Student: The target is glucose-1-phosphate adenylyltransferase from Chloroflexota, possibly just one domain of it: MQLTNAADLLALNRHYLTTGGDTPQLAPRTVGQHTHLITPLRIEEGTTIGPGCVIGPRVYIERNCRIGADVLIKDAVILRDTVIEDGKQVVGEVVS

The starting binder is a nanobody, numbered sequentially along its chain: QVQLVESGGGLVQAGGSLRLSCAASGFTFRIDAMAWYRQAPGKEREWVAAIIIYVDSIRYADSVKGRFTISRDNAKNTVYLQMNSLKPEDTAVYYCNVIAETSPYRTGQYWGQGTQVTVSA

Tutor: All the structures and binding changes here are computed predictions, not measurements.

Student: What is your verdict on R59W with I99Y: a help, a hindrance, or neither?

Tutor: A large predicted hindrance. In the starting binder, R59 in CDR2 forms a salt bridge with target D70 and hydrogen-bonds to the backbone of target H34 and G52, while I99 in CDR3 rests against target Q89 and V91. The variant has no reliable modelled pose. Lost charge pairing or added bulk could be responsible, but the two changes cannot be separated.

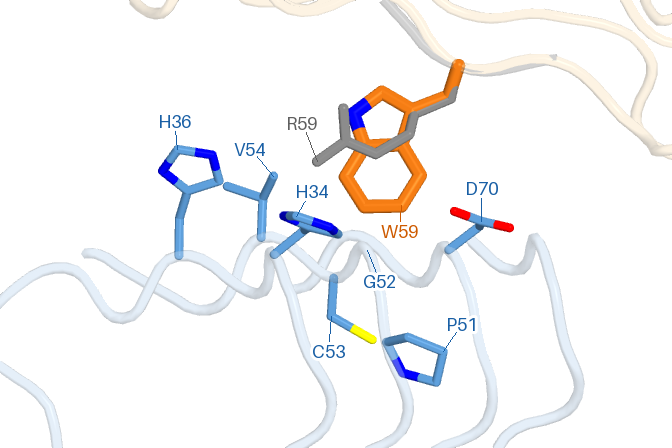
R59W overlaid on the earlier pose near target H34, G52 and D70, with the old side chain gray, the new one orange and target residues blue. The close-ups each come from a single predicted structure, whose polar contacts are dashed; only those that persist from model to model count as bonds in the text.

Student: Would N97W make the binder hold on more firmly?

Tutor: No, far less firmly, by prediction. N97 in CDR3 hydrogen-bonds to target Q89. With tryptophan no convincing complex emerges, perhaps because the big ring cannot fit where a small amide does.

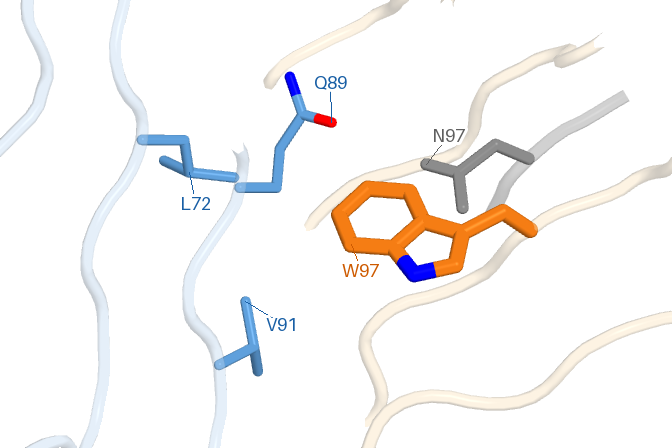
N97W beside target L72, Q89 and V91.

Student: Imagine a version with A33L and V55F. How would its affinity compare?

Tutor: Lower predicted affinity than the starting design. A33 in CDR1 only grazes target L72 and Q89, while V55 in CDR2 sits against target H36, I38 and V54. Both replacements stay hydrophobic but grow, so crowding at either is plausible, though the pose is too uncertain to tell.

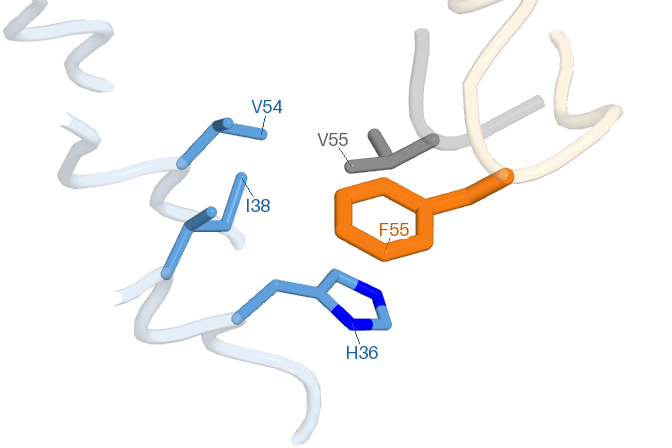
V55F beside target H36, I38 and V54.

Student: Is the D32Y variant a weaker or stronger partner?

Tutor: Much weaker, the model suggests. D32 in CDR1 makes a salt bridge with target K74. Neutral tyrosine cannot supply that negative charge, which may be why the binder finds no settled position.

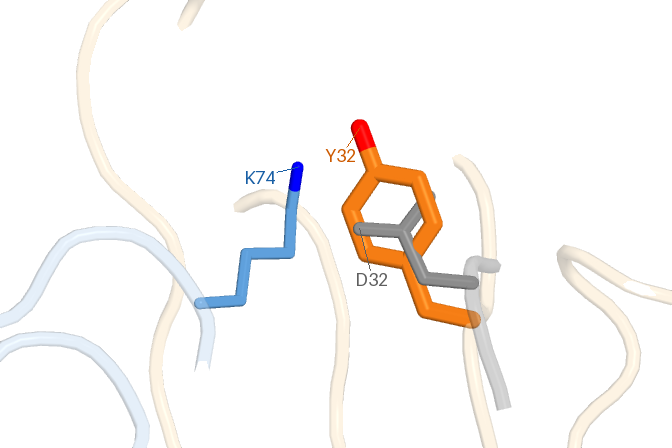
D32Y beside target K74.

Student: Tell me what F29R does to affinity.

Tutor: It raises the predicted affinity, making this the best design so far. Neither phenylalanine nor arginine at this CDR1 position keeps steady contact with the target, and binder E101 even loses its salt bridge to target K74. The contacts do not explain the gain.

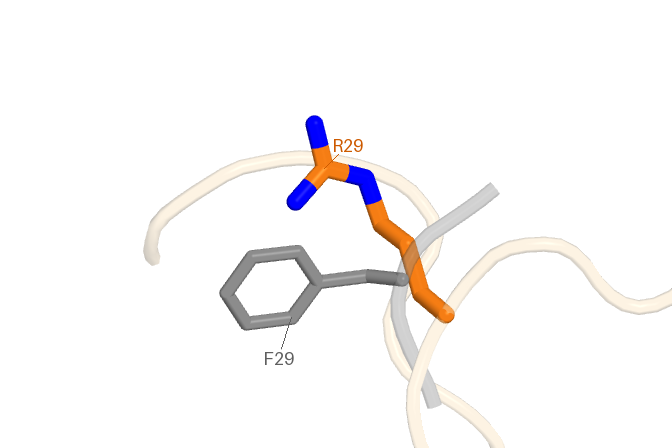
F29R, with no target residue close enough to be drawn.

Student: Keeping F29R, would the binder lose grip with R106S?

Tutor: No, its predicted grip stays about the same, so R106 remains. This CDR3 arginine only brushes target D75, and serine brushes target R58 and D75. Binder E101 regains its bridge to target K74, while binder Y54 and V55 lose packing against target P57 and I38, respectively. Those shifts may offset each other.

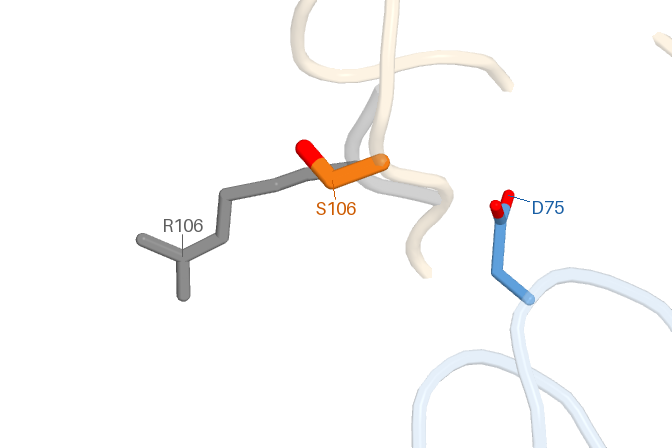
R106S beside target D75.

Student: Does T107S help or hinder?

Tutor: Neither, really, in the prediction, and it is set aside. Both side chains at this CDR3 position carry a hydroxyl, and both residues hydrogen-bond to target K74 and D75. Serine gives up packing against target K74 and V91, while binder I99 gains contact with target L72, and binder Q109 with target V91. Threonine's methyl group seems dispensable.

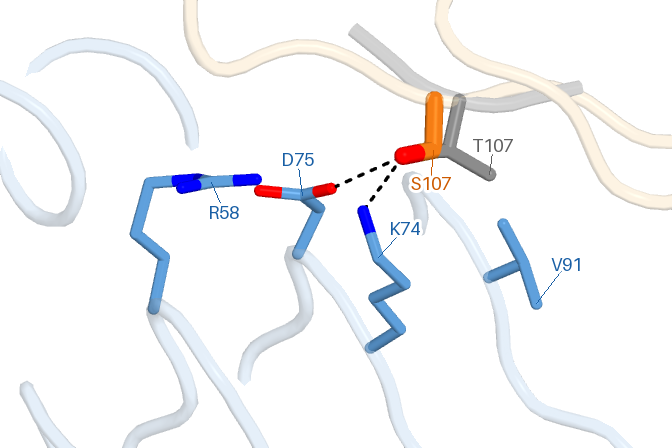
T107S among target R58, K74, D75 and V91.

Student: With V55Y and I99T, would the binder hold more firmly?

Tutor: No, the predicted hold is far looser, with no dependable pose. Binder V55 lies against target H36, I38 and V54, where tyrosine may be too large. Binder I99 lies against target Q89 and V91, where threonine may be too polar. Either or both could be at fault.

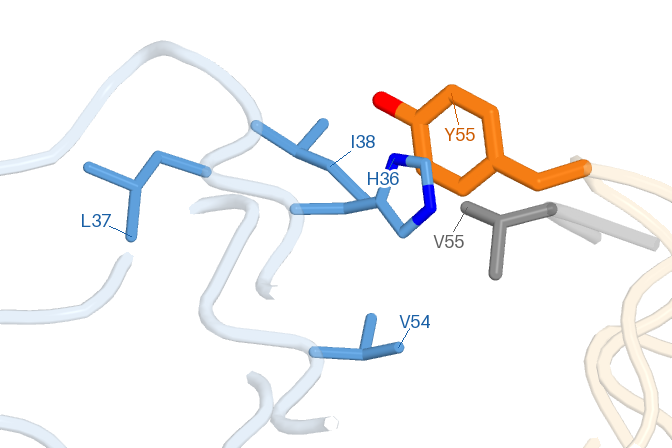
V55Y beside target H36, L37, I38 and V54.

Student: How would affinity compare with I99V as the only new change?

Tutor: Computed affinity is higher, so I99V joins F29R in the best design so far. Valine keeps the contact with target V91 but lets go of target Q89. Binder Q109 now hydrogen-bonds to the backbone of Q89 and packs against V91, although the binder's framework Y37 loses its hydrogen bond to Q89. Removing one carbon may let neighboring residues settle closer to this target strand.

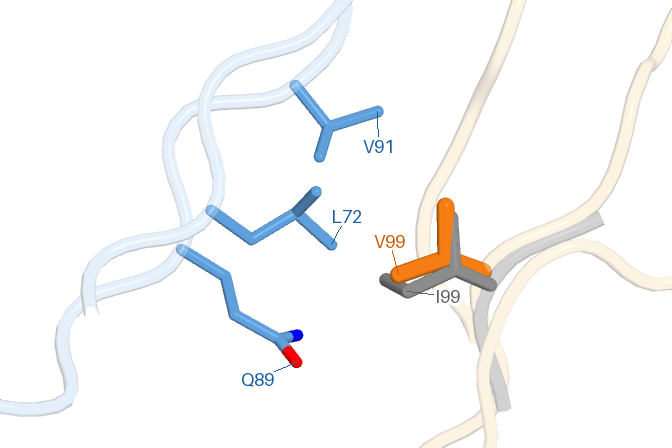
I99V beside target L72, Q89 and V91.

Student: Does T107V make a weaker or stronger partner?

Tutor: A far weaker one in the model, which cannot place it with confidence. Binder T107 hydrogen-bonds to target K74 and D75. Valine has nearly the same shape but no hydroxyl, so together with the tolerated serine, this points to the hydroxyl as the important feature.

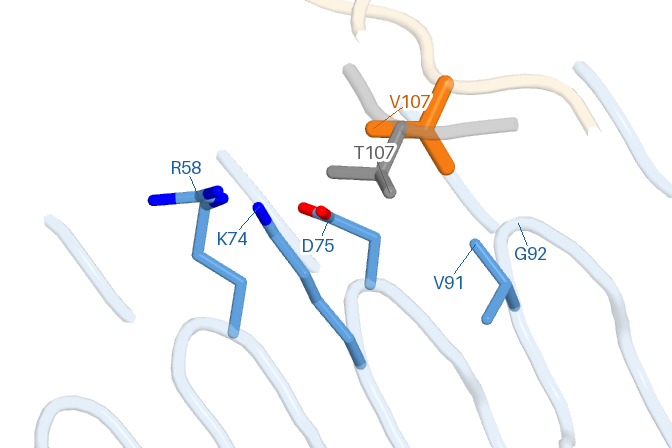
T107V among target R58, K74, D75 and V91.

Student: What does V99L do to affinity?

Tutor: It lowers predicted affinity sharply. Leucine touches target L72 as well as V91, binder Y37 regains its bond to target Q89, and binder Y105 reaches target R14. But framework residues Y37 and W47 lose their backbone hydrogen bond and packing, respectively, at target G87, and binder Y54 leaves target L72. Leucine branches farther from the backbone than valine or isoleucine, and may push the surrounding interface out of place.

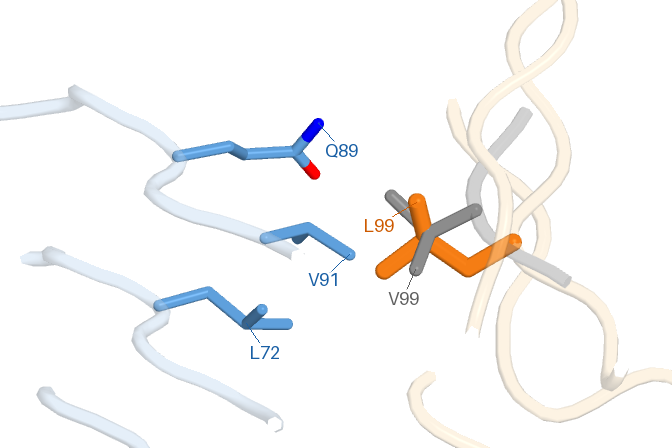
V99L beside target L72, Q89 and V91.

Student: Would the R59A variant lose grip?

Tutor: Yes, its grip is expected to loosen greatly, and its pose is uncertain. Alanine cannot replace binder R59's salt bridge to target D70, its hydrogen bond to the backbone of target G52, or its packing on both. This time the change comes alone, which suggests that the long, charged side chain matters.

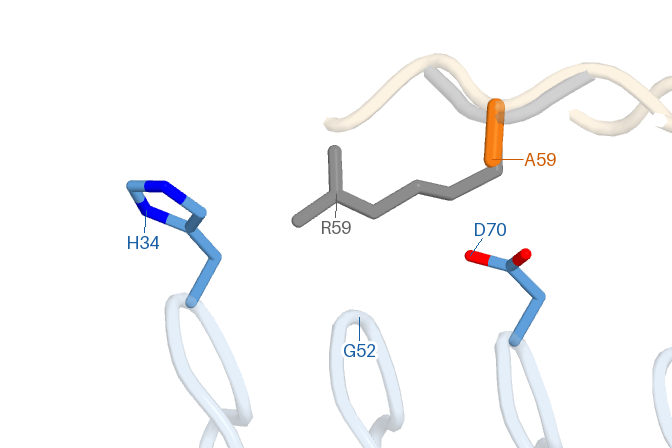
R59A overlaid on the earlier pose near target H34, G52 and D70.

Student: What is the verdict on R30K?

Tutor: Neither help nor hindrance, as computed, so R30 stays. Either residue puts a positive charge in CDR1 close to the positive target K74, so any repulsion presumably persists. Binder T107 loses its hydrogen bond to K74, at little apparent cost.

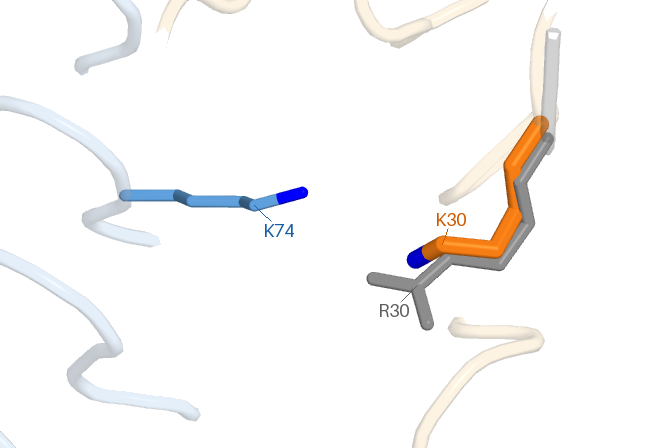
R30K beside target K74.

Student: Would D32S with Y54K give a firmer hold?

Tutor: No, a much weaker predicted hold, with no trustworthy pose. Binder D32 pairs with target K74. Binder Y54 in CDR2 lies against target I38, V54, P57, L72 and K74, and hydrogen-bonds to the backbone of target G56. The changes remove a negative charge and put a positive one on a largely hydrophobic patch near K74. Both look unfavorable, but their shares are unknown.

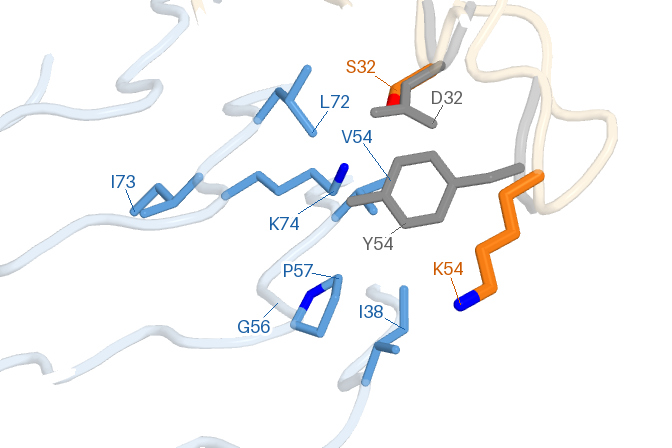
Y54K and D32S overlaid on the earlier pose near target I38, V54, G56, P57, L72 and K74.

Student: Imagine T107M instead. How would it compare with the best design so far?

Tutor: Far lower modelled affinity, and no clear binding position. Methionine is longer than threonine and, like valine, lacks a hydroxyl. It probably cannot maintain the hydrogen bonds to target K74 and D75.

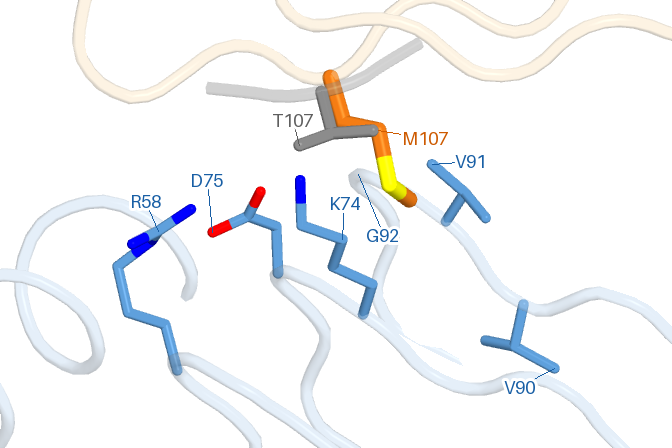
T107M among target R58, K74, D75 and V91.

Student: Is the variant with T107S and G108A a weaker or stronger partner?

Tutor: Stronger, it appears from the prediction, and both changes enter the best design so far. Binder S107 keeps the hydrogen bonds to target K74 and D75 while shedding packing on target K74 and V91. Binder position 108 only skims V91, as glycine or alanine. Alanine might stiffen CDR3, but the contacts show no clear cause. T107S alone was neutral before I99V, and G108A is not tested alone, so the credit stays with the pair.

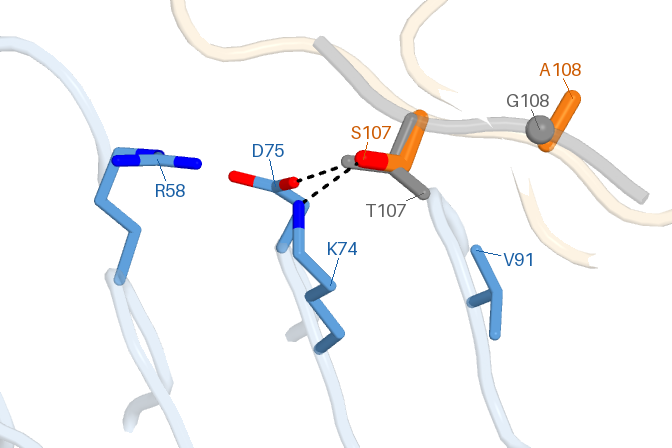
T107S and G108A near target R58, K74, D75 and V91.

Student: Tell me what A33Y does to affinity.

Tutor: It lowers it greatly, according to the model. Tyrosine packs against target L72, which alanine hardly reaches, and binder E101 bridges to target K74 again. However, binder I52 loses L72, and binder Q109 loses its packing on target V91 and its bond to the backbone of target Q89. The ring seems to win its contact by displacing others.

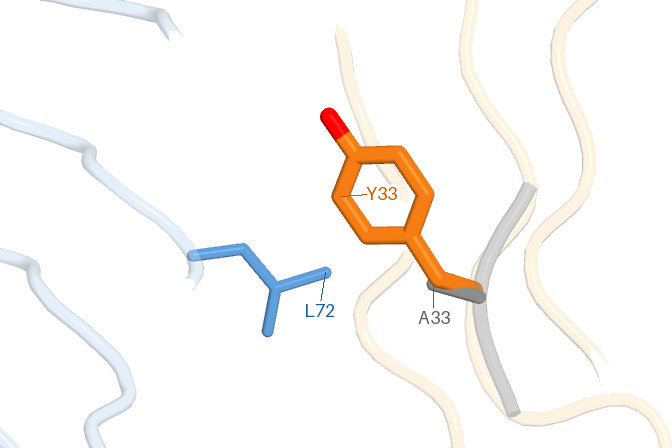
A33Y beside target L72.

Student: With Y54F and S107N, would the binder lose grip?

Tutor: Yes, the predicted grip loosens badly, and the pose is unresolved. Phenylalanine keeps binder Y54's ring but lacks the hydroxyl that likely bonds to the backbone of target G56. Asparagine is polar, but larger than binder S107, and may fit poorly against target K74 and D75. Neither can be blamed individually.

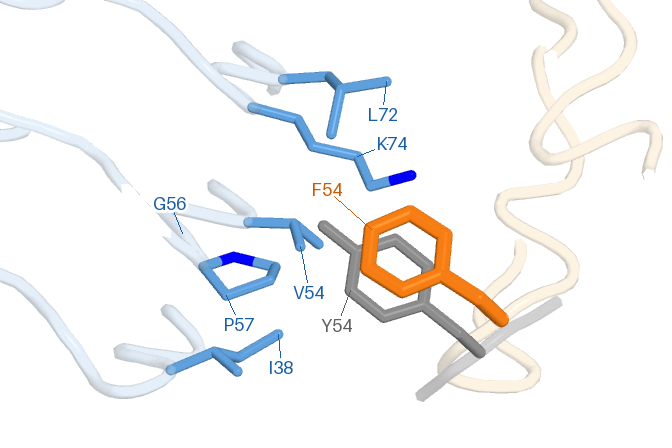
Y54F among target I38, V54, G56, P57, L72 and K74.

Student: Is D32R a help or a hindrance?

Tutor: A large hindrance in the prediction, without a credible pose. Binder D32 packs against target K74 and forms a salt bridge with it. Arginine would turn that attraction into repulsion. As with tyrosine, losing the acid is a likely cause.

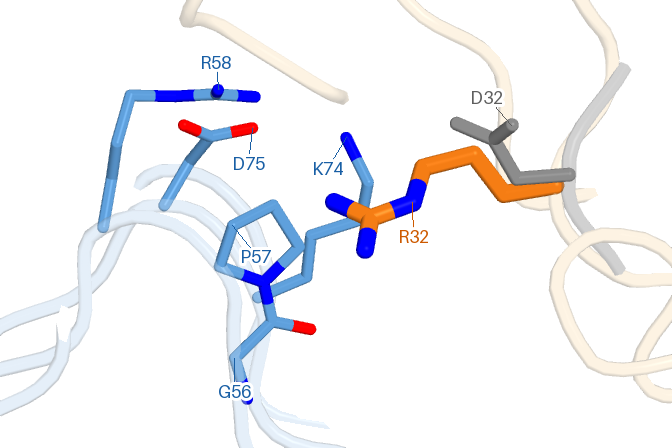
D32R overlaid on the earlier pose near target R58, K74 and D75.

Student: Which design is best overall?

Tutor: The one carrying F29R, I99V, T107S and G108A. It has a confidently modelled interface and is predicted to bind far better than the start.

Its sequence is: QVQLVESGGGLVQAGGSLRLSCAASGFTRRIDAMAWYRQAPGKEREWVAAIIIYVDSIRYADSVKGRFTISRDNAKNTVYLQMNSLKPEDTAVYYCNVVAETSPYRSAQYWGQGTQVTVSA

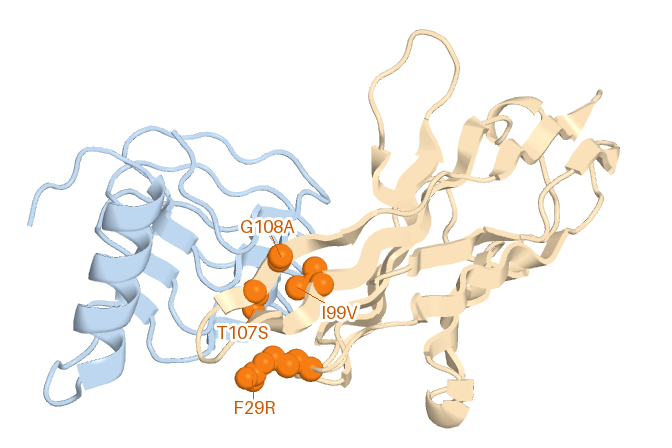
The whole final complex, with the target pale blue, the binder pale orange and side chains that differ from the start as orange spheres.

Student: So what does this target want from a binder?

Tutor: The predictions favor an acid at binder position 32 facing target K74, and a small hydroxyl side chain at 107 for target K74 and D75. They favor arginine at 59 near target H34, G52 and D70, although the final model lacks its salt bridge.

Binder I52, Y54 and V55 cover the largely hydrophobic patch around target I38, V54 and L72, though the changes at 54 and 55 come only in pairs, and 52 is untested. Target Q89 takes hydrogen bonds from binder N97 and Q109, while target V91 prefers valine at 99 over isoleucine and especially leucine. Framework Y37 and W47 hold the area around target G87. Arginine at binder 29 and the S107 and A108 pair are also favored, for unclear reasons.

The predictions argue against bulky residues at binder 33 and 97, hydrophobic replacements at 107, and removing the charge at 32 or 59. They also warn against adding a contact at the expense of its neighbors.